# A nanobody against glutaredoxin-3

The target, glutaredoxin-3 from Pseudomonadota: MSLKIVVYSKSACPQCESAKMLLKTRSLAYEEIKIDDEAERMAFYEKCGPSVRQMPQVFINDQRVGGLAGLQAALAQLSQ

The starting nanobody, numbered sequentially along its chain: EVQLVESGGGLVQAGGSLRLSCVASGITSSDHNLAWYRQPPGNERDWVATIGGIFTAYADSVKGRFTVSRDNAKNTLYLQMNSLEPEDTATYYCWDDDNVIWGQGTLVTVSS

Modelled complex:
């Protein structure tokens, strides 16, 4: 089953770079959607959930798995 | 502002056990991804385990030996480490995905 992975990111974001590096190291294709406009980013966080206020936000098969730690866990569970 | 404070590290013999704690000084929700990472001396920080709303998962190197858990009433993340090996020697950090912060770290030294 192929994975649809989307990384929402911003500039000057070390954890965003770590998430992308993790995916690259695993040879997993992903789409990056960078949101540098503050207003657009705040609207995105609101759509993700009431406690979401940071990048990155990673989606696998349209399900939000969270940031770096969520991605680590999701890949460990799904890499079969 | 959320702060994370790790404790429970120390010197332990190979084969021994330790339990690490990470206390959050702010409100976290039960669907937050909380994680343990570790940084061996002279090396990069490595992922150890995540406990979150969807997944609980472990790095291959610690599966079967380490257990991550949390007590939401106490805002505390735990890492139970059993069958410790010298290669587990590191500074252990907790991490909160939604606040994007690290704790100060707690040193674990496993002697042979």
């Amino acid at each position: 089953m192929s994975l649809k992975i989307v990384v929402y990111s911003k500039s000057a974001c070390p954890q965003c770079e770590s998430a992308k590096m993790l995916l690259k190291t695993r040879s997993l294709a992903y789409e990056e959607i960078k949101i540098d406009d503050e207003a657009e980013r705040m609207a995105f966080y609101e759509k993700c959930g009431p406690s979401v206020r940071q990048m990155p936000q990673v989606f696998i098969n349209d399900q939000r798995v969270g940031g770096l730690a969520g991605l680590q866990a999701a890949l460990a569970q799904l890499s079969q | 502002e959320v702060q994370l404070v790790e404790s429970g590290g120390g010197l332990v013999q190979a084969g021994g056990s330790l339990r690490l704690s990470c206390v959050a000084s702010g409100i976290t929700s039960s669907d937050h991804n909380l994680a343990w990472y570790r940084q061996p001396p002279g090396n990069e920080r490595d992922w150890v385990a995540t406990i979150g709303g969807i997944f609980t998962a472990y790095a291959d190197s610690v599966k079967g030996r380490f257990t991550v858990s949390r007590d939401n009433a106490k805002n505390t993340l735990y890492l139970q480490m059993n069958s410790l090996e010298p290669e587990d020697t590191a500074t252990y950090y907790c991490w909160d995905d939604d606040n994007v912060i690290w704790g100060q770290g707690t040193l674990v030294t496993v002697s042979s």

All structures and binding effects described here come from prediction rather than measurement.

## CDR3 and the start of the target helix

The first mutant is T50->V/D97->N/N99->S. In the binder, T50 (CDR2) hydrogen-bonds to the backbone of target A69, D97 (CDR3) bonds to the target backbone from G67 to G70, and N99 (CDR3) grazes target R53 and Q54. Predicted binding drops sharply, with no reliable placement of the nanobody. An aspartate suits the exposed backbone NH groups where a helix begins, so losing that charge may contribute.

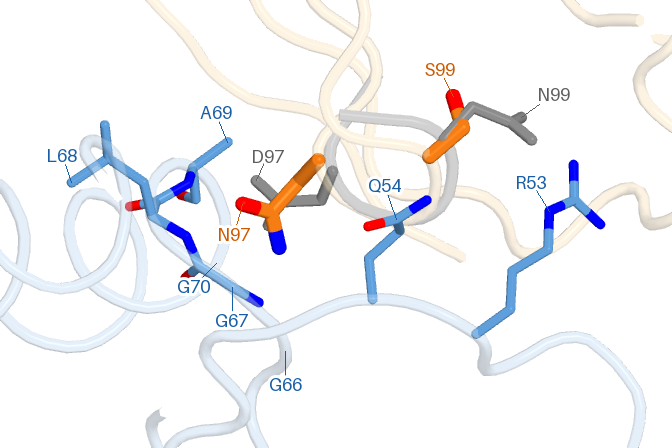
D97->N and N99->S, overlaid on the earlier pose near target R53, Q54 and G66–G70, with old side chains gray, new ones orange and target residues blue. These views use one predicted model apiece and draw its polar contacts as dashes; only those that persist from model to model count as bonds in the text.

Next comes N33->L/F55->L/N99->F. N33 (CDR1) bonds to the backbone of target V65, and F55 (CDR2) lies against target V65, A73, A74 and Q77. With these swaps, the complex is expected to form less readily. F99 reaches target R53, but L33 makes no hydrogen bond and L55 retains only target A73. Leucine probably covers this patch less well than a ring.

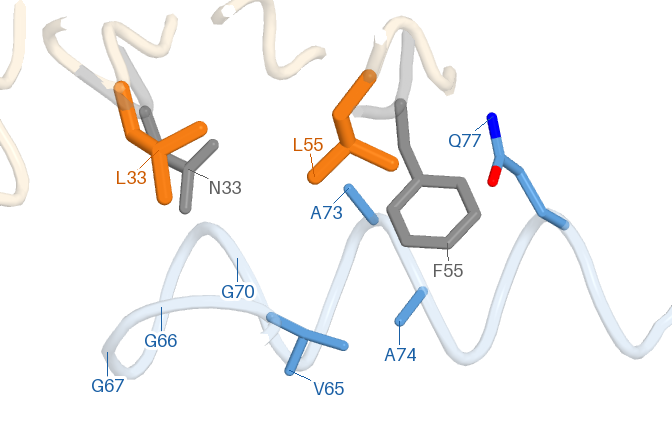
F55->L and N33->L beside target V65, A73, A74 and Q77.

T50->I/A57->D/D97->W changes both residues that bond to target A69, plus A57 (CDR2), which rests on target A73. Modelled binding is greatly reduced, and no dependable pose emerges. Tryptophan cannot mimic a carboxylate, though either other swap could also hurt.

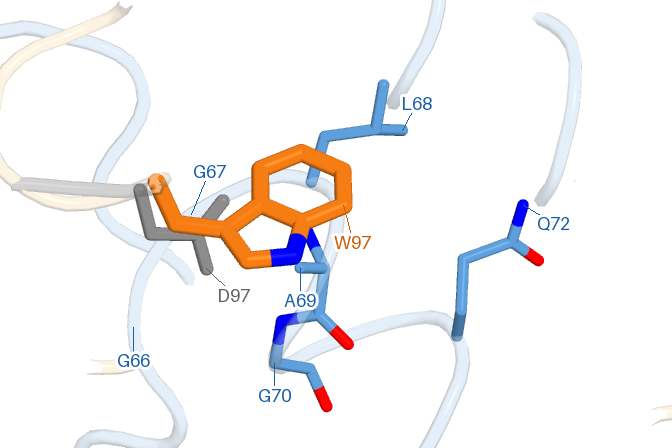
D97->W overlaid on the earlier pose at target G66–G70 and Q72.

## CDR2 along the helix face

In S29->H/F55->Y/Y58->H, the ring on the target helix changes along with S29 (CDR1), which has no lasting contact, and Y58 (CDR2), which skims target A76. Binding rises in the model, and this mutant becomes the current lead. H29 meets target P50, Y55 adds target L78 to the ring's contacts, and H58 makes no consistent contact. Wider coverage may explain the gain, though no swap is isolated.

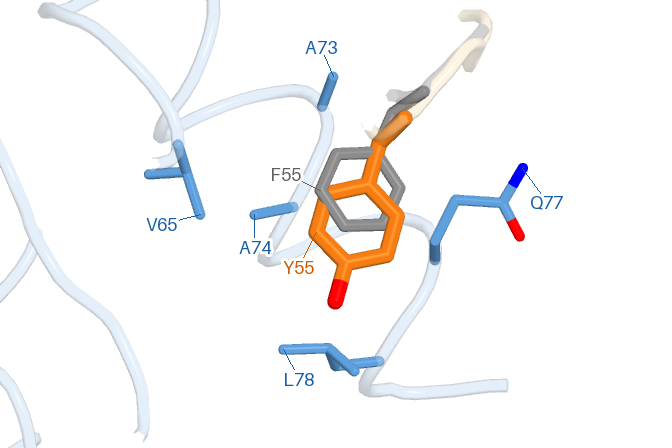
F55->Y among target V65, A73, A74, Q77 and L78.

Y55->F/D97->Q/D98->N removes the ring's hydroxyl and neutralizes two CDR3 acids. D98 touches target V52, pairs backbones with target R53 and forms a salt bridge with target R64. The complex should form far less readily than the current lead's, and its geometry is uncertain. The lost charges are plausible causes.

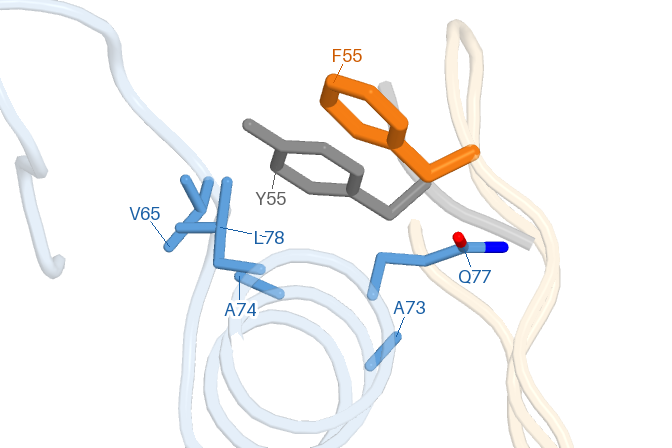
Y55->F overlaid on the earlier pose near target V65, A73, A74, Q77 and L78.

## Around the target's S51–Q54 loop

T50->S/T56->Y/D98->E shortens one side chain on the target helix, lengthens the acid at target R64, and replaces T56 (CDR2), whose backbone bonds to target Q77. Predicted binding is much reduced. S50 and Y56 keep their hydrogen bonds, but S50 stops packing against target A69 and A73. E98 keeps only the salt bridge, and binder I54 leaves target Q63. Shape seems to matter even when the chemistry is conserved.

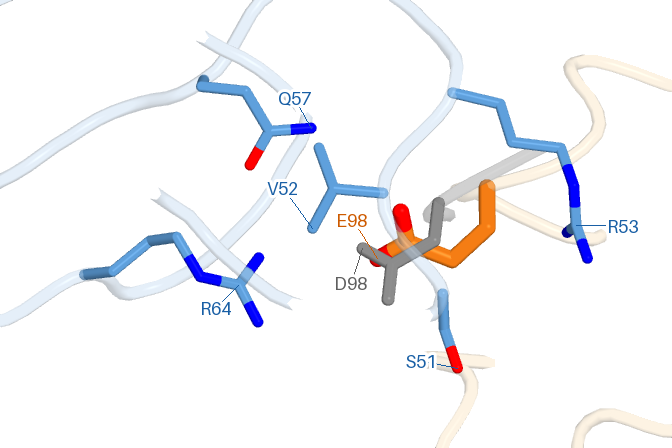
D98->E beside target S51, V52, R53 and R64.

H29->S/N33->A/N99->E replaces the binder's partners for target P50 and V65, along with a residue that brushes the target loop. Binding falls, according to the model. E99 gains a salt bridge with target R53 and touches target S51, while the P50 contact and V65 hydrogen bond disappear. An exposed salt bridge may repay too little.

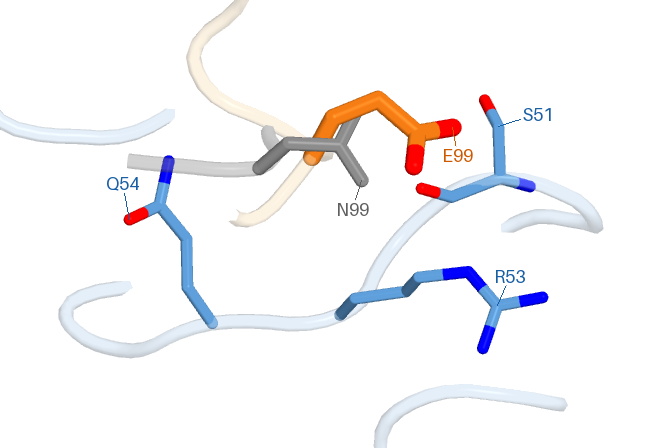
N99->E near target S51, R53 and Q54.

In I54->N/T56->A/V100->E, the outgoing I54 (CDR2) touches target Q63, T56 bonds to target Q77, and V100 (CDR3) meets target Q15 and Q54. The complex is predicted to form much less readily. A56 and E100 preserve the old contacts, but N54 disengages and binder Y55 loses target A74. CDR2 may sit less snugly, or the new charge may be poorly accommodated.

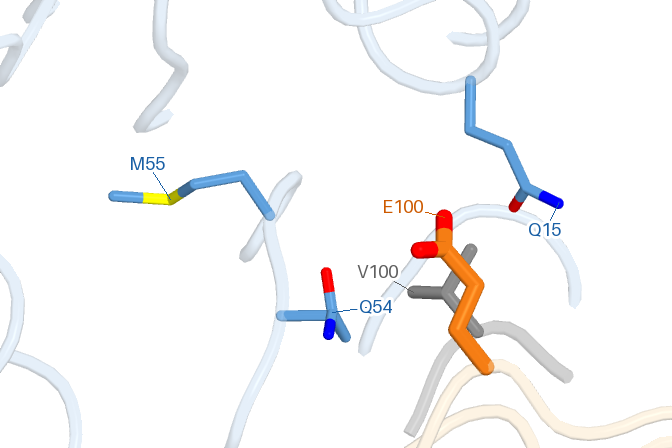
V100->E beside target Q15, Q54 and M55.

## The surface around target A69 and A73

T50->L/I54->T/Y55->W alters the CDR2 residues facing target A69, Q63 and L78, respectively. Computed binding is greatly weakened. L50 still packs but cannot hydrogen-bond through its side chain, T54 loses its hold, and W55 misses target L78. A new bond from binder K63 to target Q80 apparently cannot compensate.

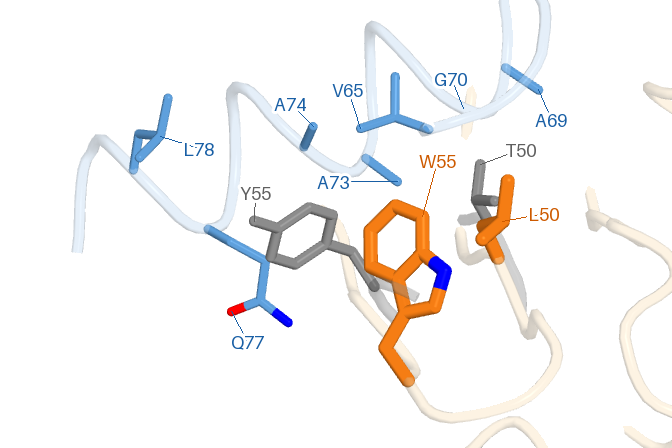
Y55->W and T50->L against target V65, A69, A73, A74 and Q77.

H29->S/T50->D/Y55->F restores two starting residues at target P50 and L78, and places an acid where threonine meets target A69. Modelled binding plunges, leaving no trustworthy pose. A charge against the target's alanines, probably close to binder D97, could be costly.

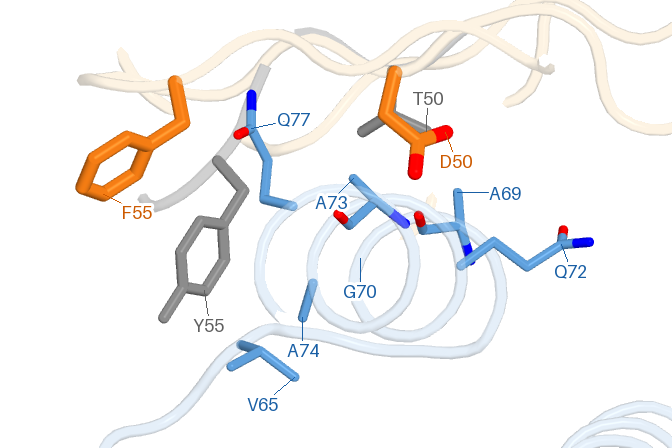
Y55->F and T50->D overlaid on the earlier pose near target V65, A69, A73 and Q77.

T50->V/T56->S/D97->Y changes residues bonded to target A69, Q77 and G67–G70. The complex is expected to form far less readily, and its arrangement is unresolved. Valine copies threonine's shape without its hydroxyl, and tyrosine lacks aspartate's charge, so both may forfeit backbone bonds.

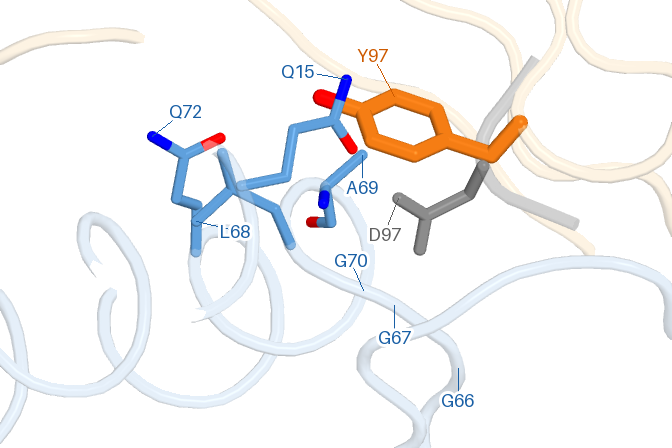
D97->Y near target Q15 and G66–G70.

H32->F/T50->I/D97->S revisits that pair and replaces H32 (CDR1), which hydrogen-bonds to target S51. Predicted binding is again much reduced, without a credible pose. Serine is probably too short to stand in for D97, and neither other new side chain can hydrogen-bond.

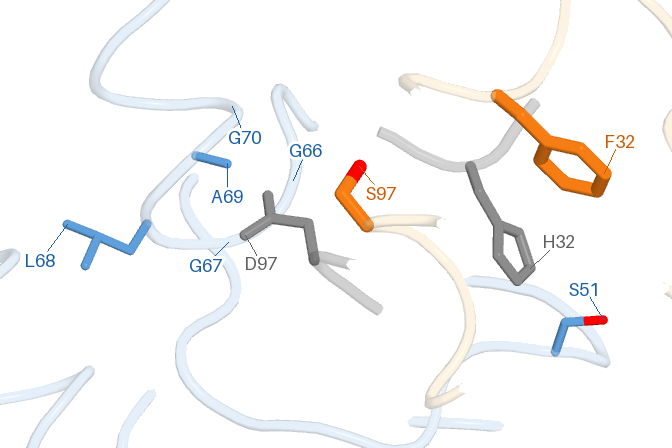
D97->S and H32->F beside target G66–G70 and S51.

A57->L/D97->G/N99->D enlarges the residue against target A73 and Q77, strips the side chain at target G67–G70, and puts an acid near target R53. Binding drops steeply in the model, which finds no convincing complex. An acid elsewhere in CDR3 seemingly cannot replace D97, although crowding by L57 is also possible.

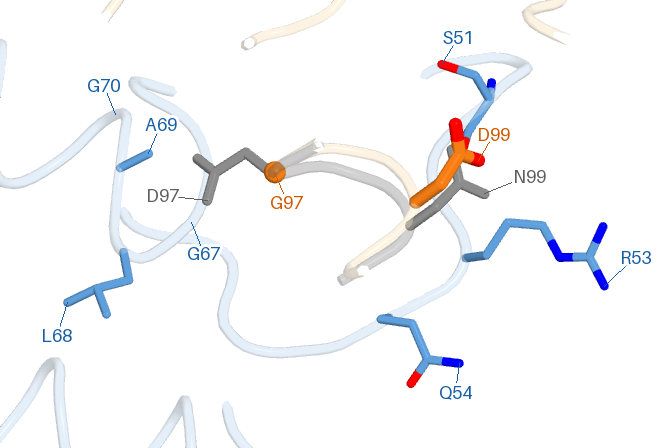
D97->G and N99->D overlaid on the earlier pose near target G67–G70 and R53.

## The target's Q63–G66 strand and its surroundings

N33->V/A57->G/V100->A replaces the asparagine bonded to target V65 and trims the residues against target A73 and Q54. The complex is predicted to form much more readily, making this the current lead. V33 and G57 touch the target only lightly, and A100 retains target Q54. Binder D97 gains hydrogen bonds to target Q54, and D98 reaches target S51. Meanwhile, binder W47, W95 and D97 lose target A76, Q15 and L68, respectively. Less bulk may let CDR3 settle better, but the new side chains' own contacts do not explain the gain.

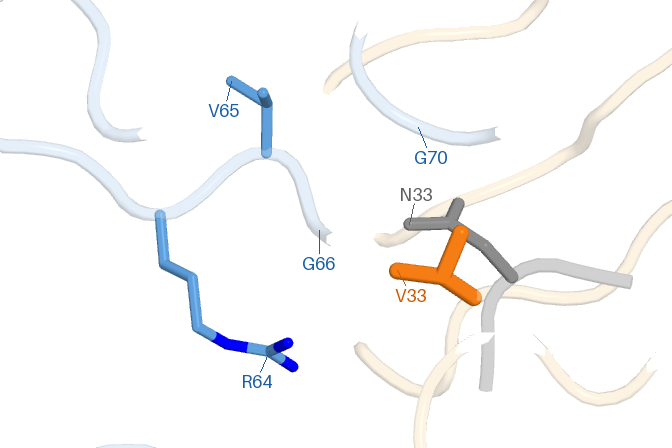
N33->V beside target R64, V65, G66 and G70.

D31->N/V33->A/T50->N changes two CDR1 residues that skim target R64, along with the threonine on target A69. Computed binding is far weaker than the current lead's, with no believable pose. Every replacement of T50 has accompanied a large predicted loss, suggesting that both its hydroxyl and its methyl matter.

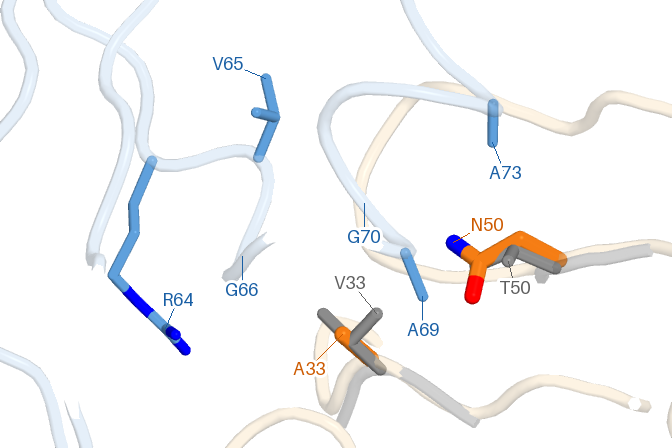
T50->N and V33->A near target R64, V65, A69 and A73.

Y55->L/N99->L/A100->Q replaces the ring reaching target Q77 and L78 and the residues touching target S51 and Q54. Predicted binding falls heavily. L99 adds target R53, Q100 bonds to the backbone of target M55, and binder H32 and W47 regain contacts. However, L55 loses target Q77 and L78, while binder D97 and D98 lose their bonds to target Q54 and R53. The missing ring or a shifted CDR3 could be responsible.

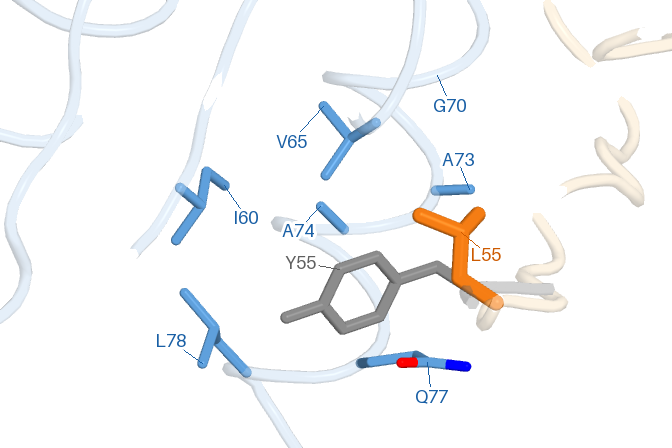
Y55->L among target V65, A73, A74, Q77 and L78.

H32->N/I54->A/N99->L changes H32, now only grazing target S51, I54 on target Q63, and N99, also on target S51. The complex is expected to form more readily, so this becomes the current lead. N32 bonds to target S51, and L99 lies against target S51 and R53. A54 pairs backbones with target R64 and touches target V65, while binder Y55 reaches target I60 and W47 regains target A76. Alanine may let CDR2 approach the strand, though the swaps share the credit.

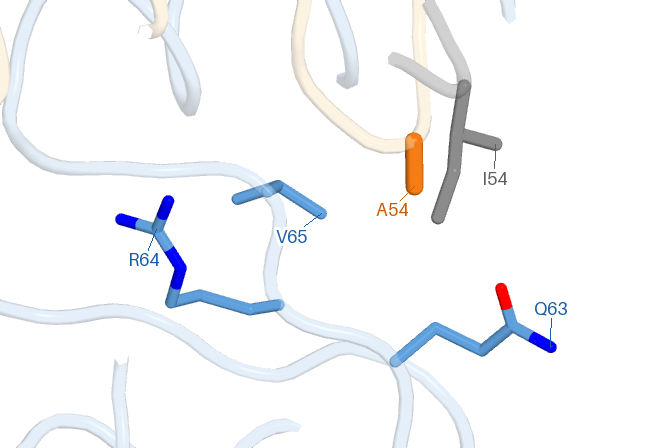
I54->A beside target Q63, R64 and V65.

## What the target wants

This last lead is the best design overall. It carries S29->H/H32->N/N33->V/I54->A/F55->Y/A57->G/Y58->H/N99->L/V100->A and is predicted to bind far better than the start, with a confidently modelled interface.

Its sequence: EVQLVESGGGLVQAGGSLRLSCVASGITHSDNVLAWYRQPPGNERDWVATIGGAYTGHADSVKGRFTVSRDNAKNTLYLQMNSLEPEDTATYYCWDDDLAIWGQGTLVTVSS

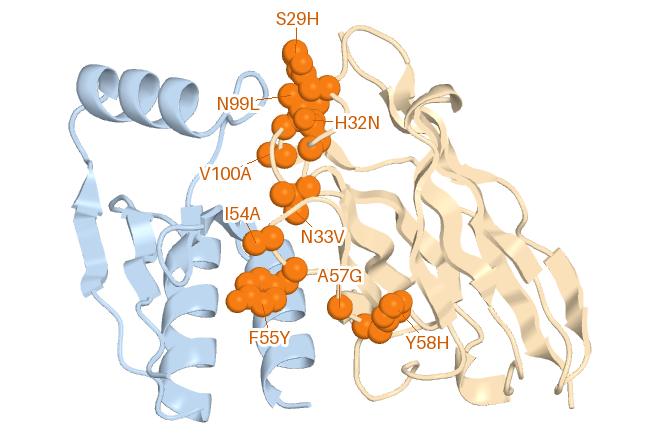
The whole final complex, with the target pale blue, the binder pale orange and side chains that differ from the start as orange spheres.

The predictions favor keeping binder D97 and T50 at the start of the target helix, where a short acid and a small branched alcohol bond to the backbone. They also favor D98 for target R53 and R64, and tyrosine at binder position 55 for the largely nonpolar patch around target V65, A74 and L78. Framework residues Y37 and W47 cover more of the helix.

Around this core, the models prefer small side chains at binder positions 54, 57 and 100, valine at 33, histidine at 29 against target P50, and asparagine at 32 and leucine at 99 beside target S51. Since the swaps always came in groups, each preference is an inference. The predictions argue against replacing T50 or D97, altering D98, losing the tyrosine at 55, or trading established backbone bonds for new contacts at the rim.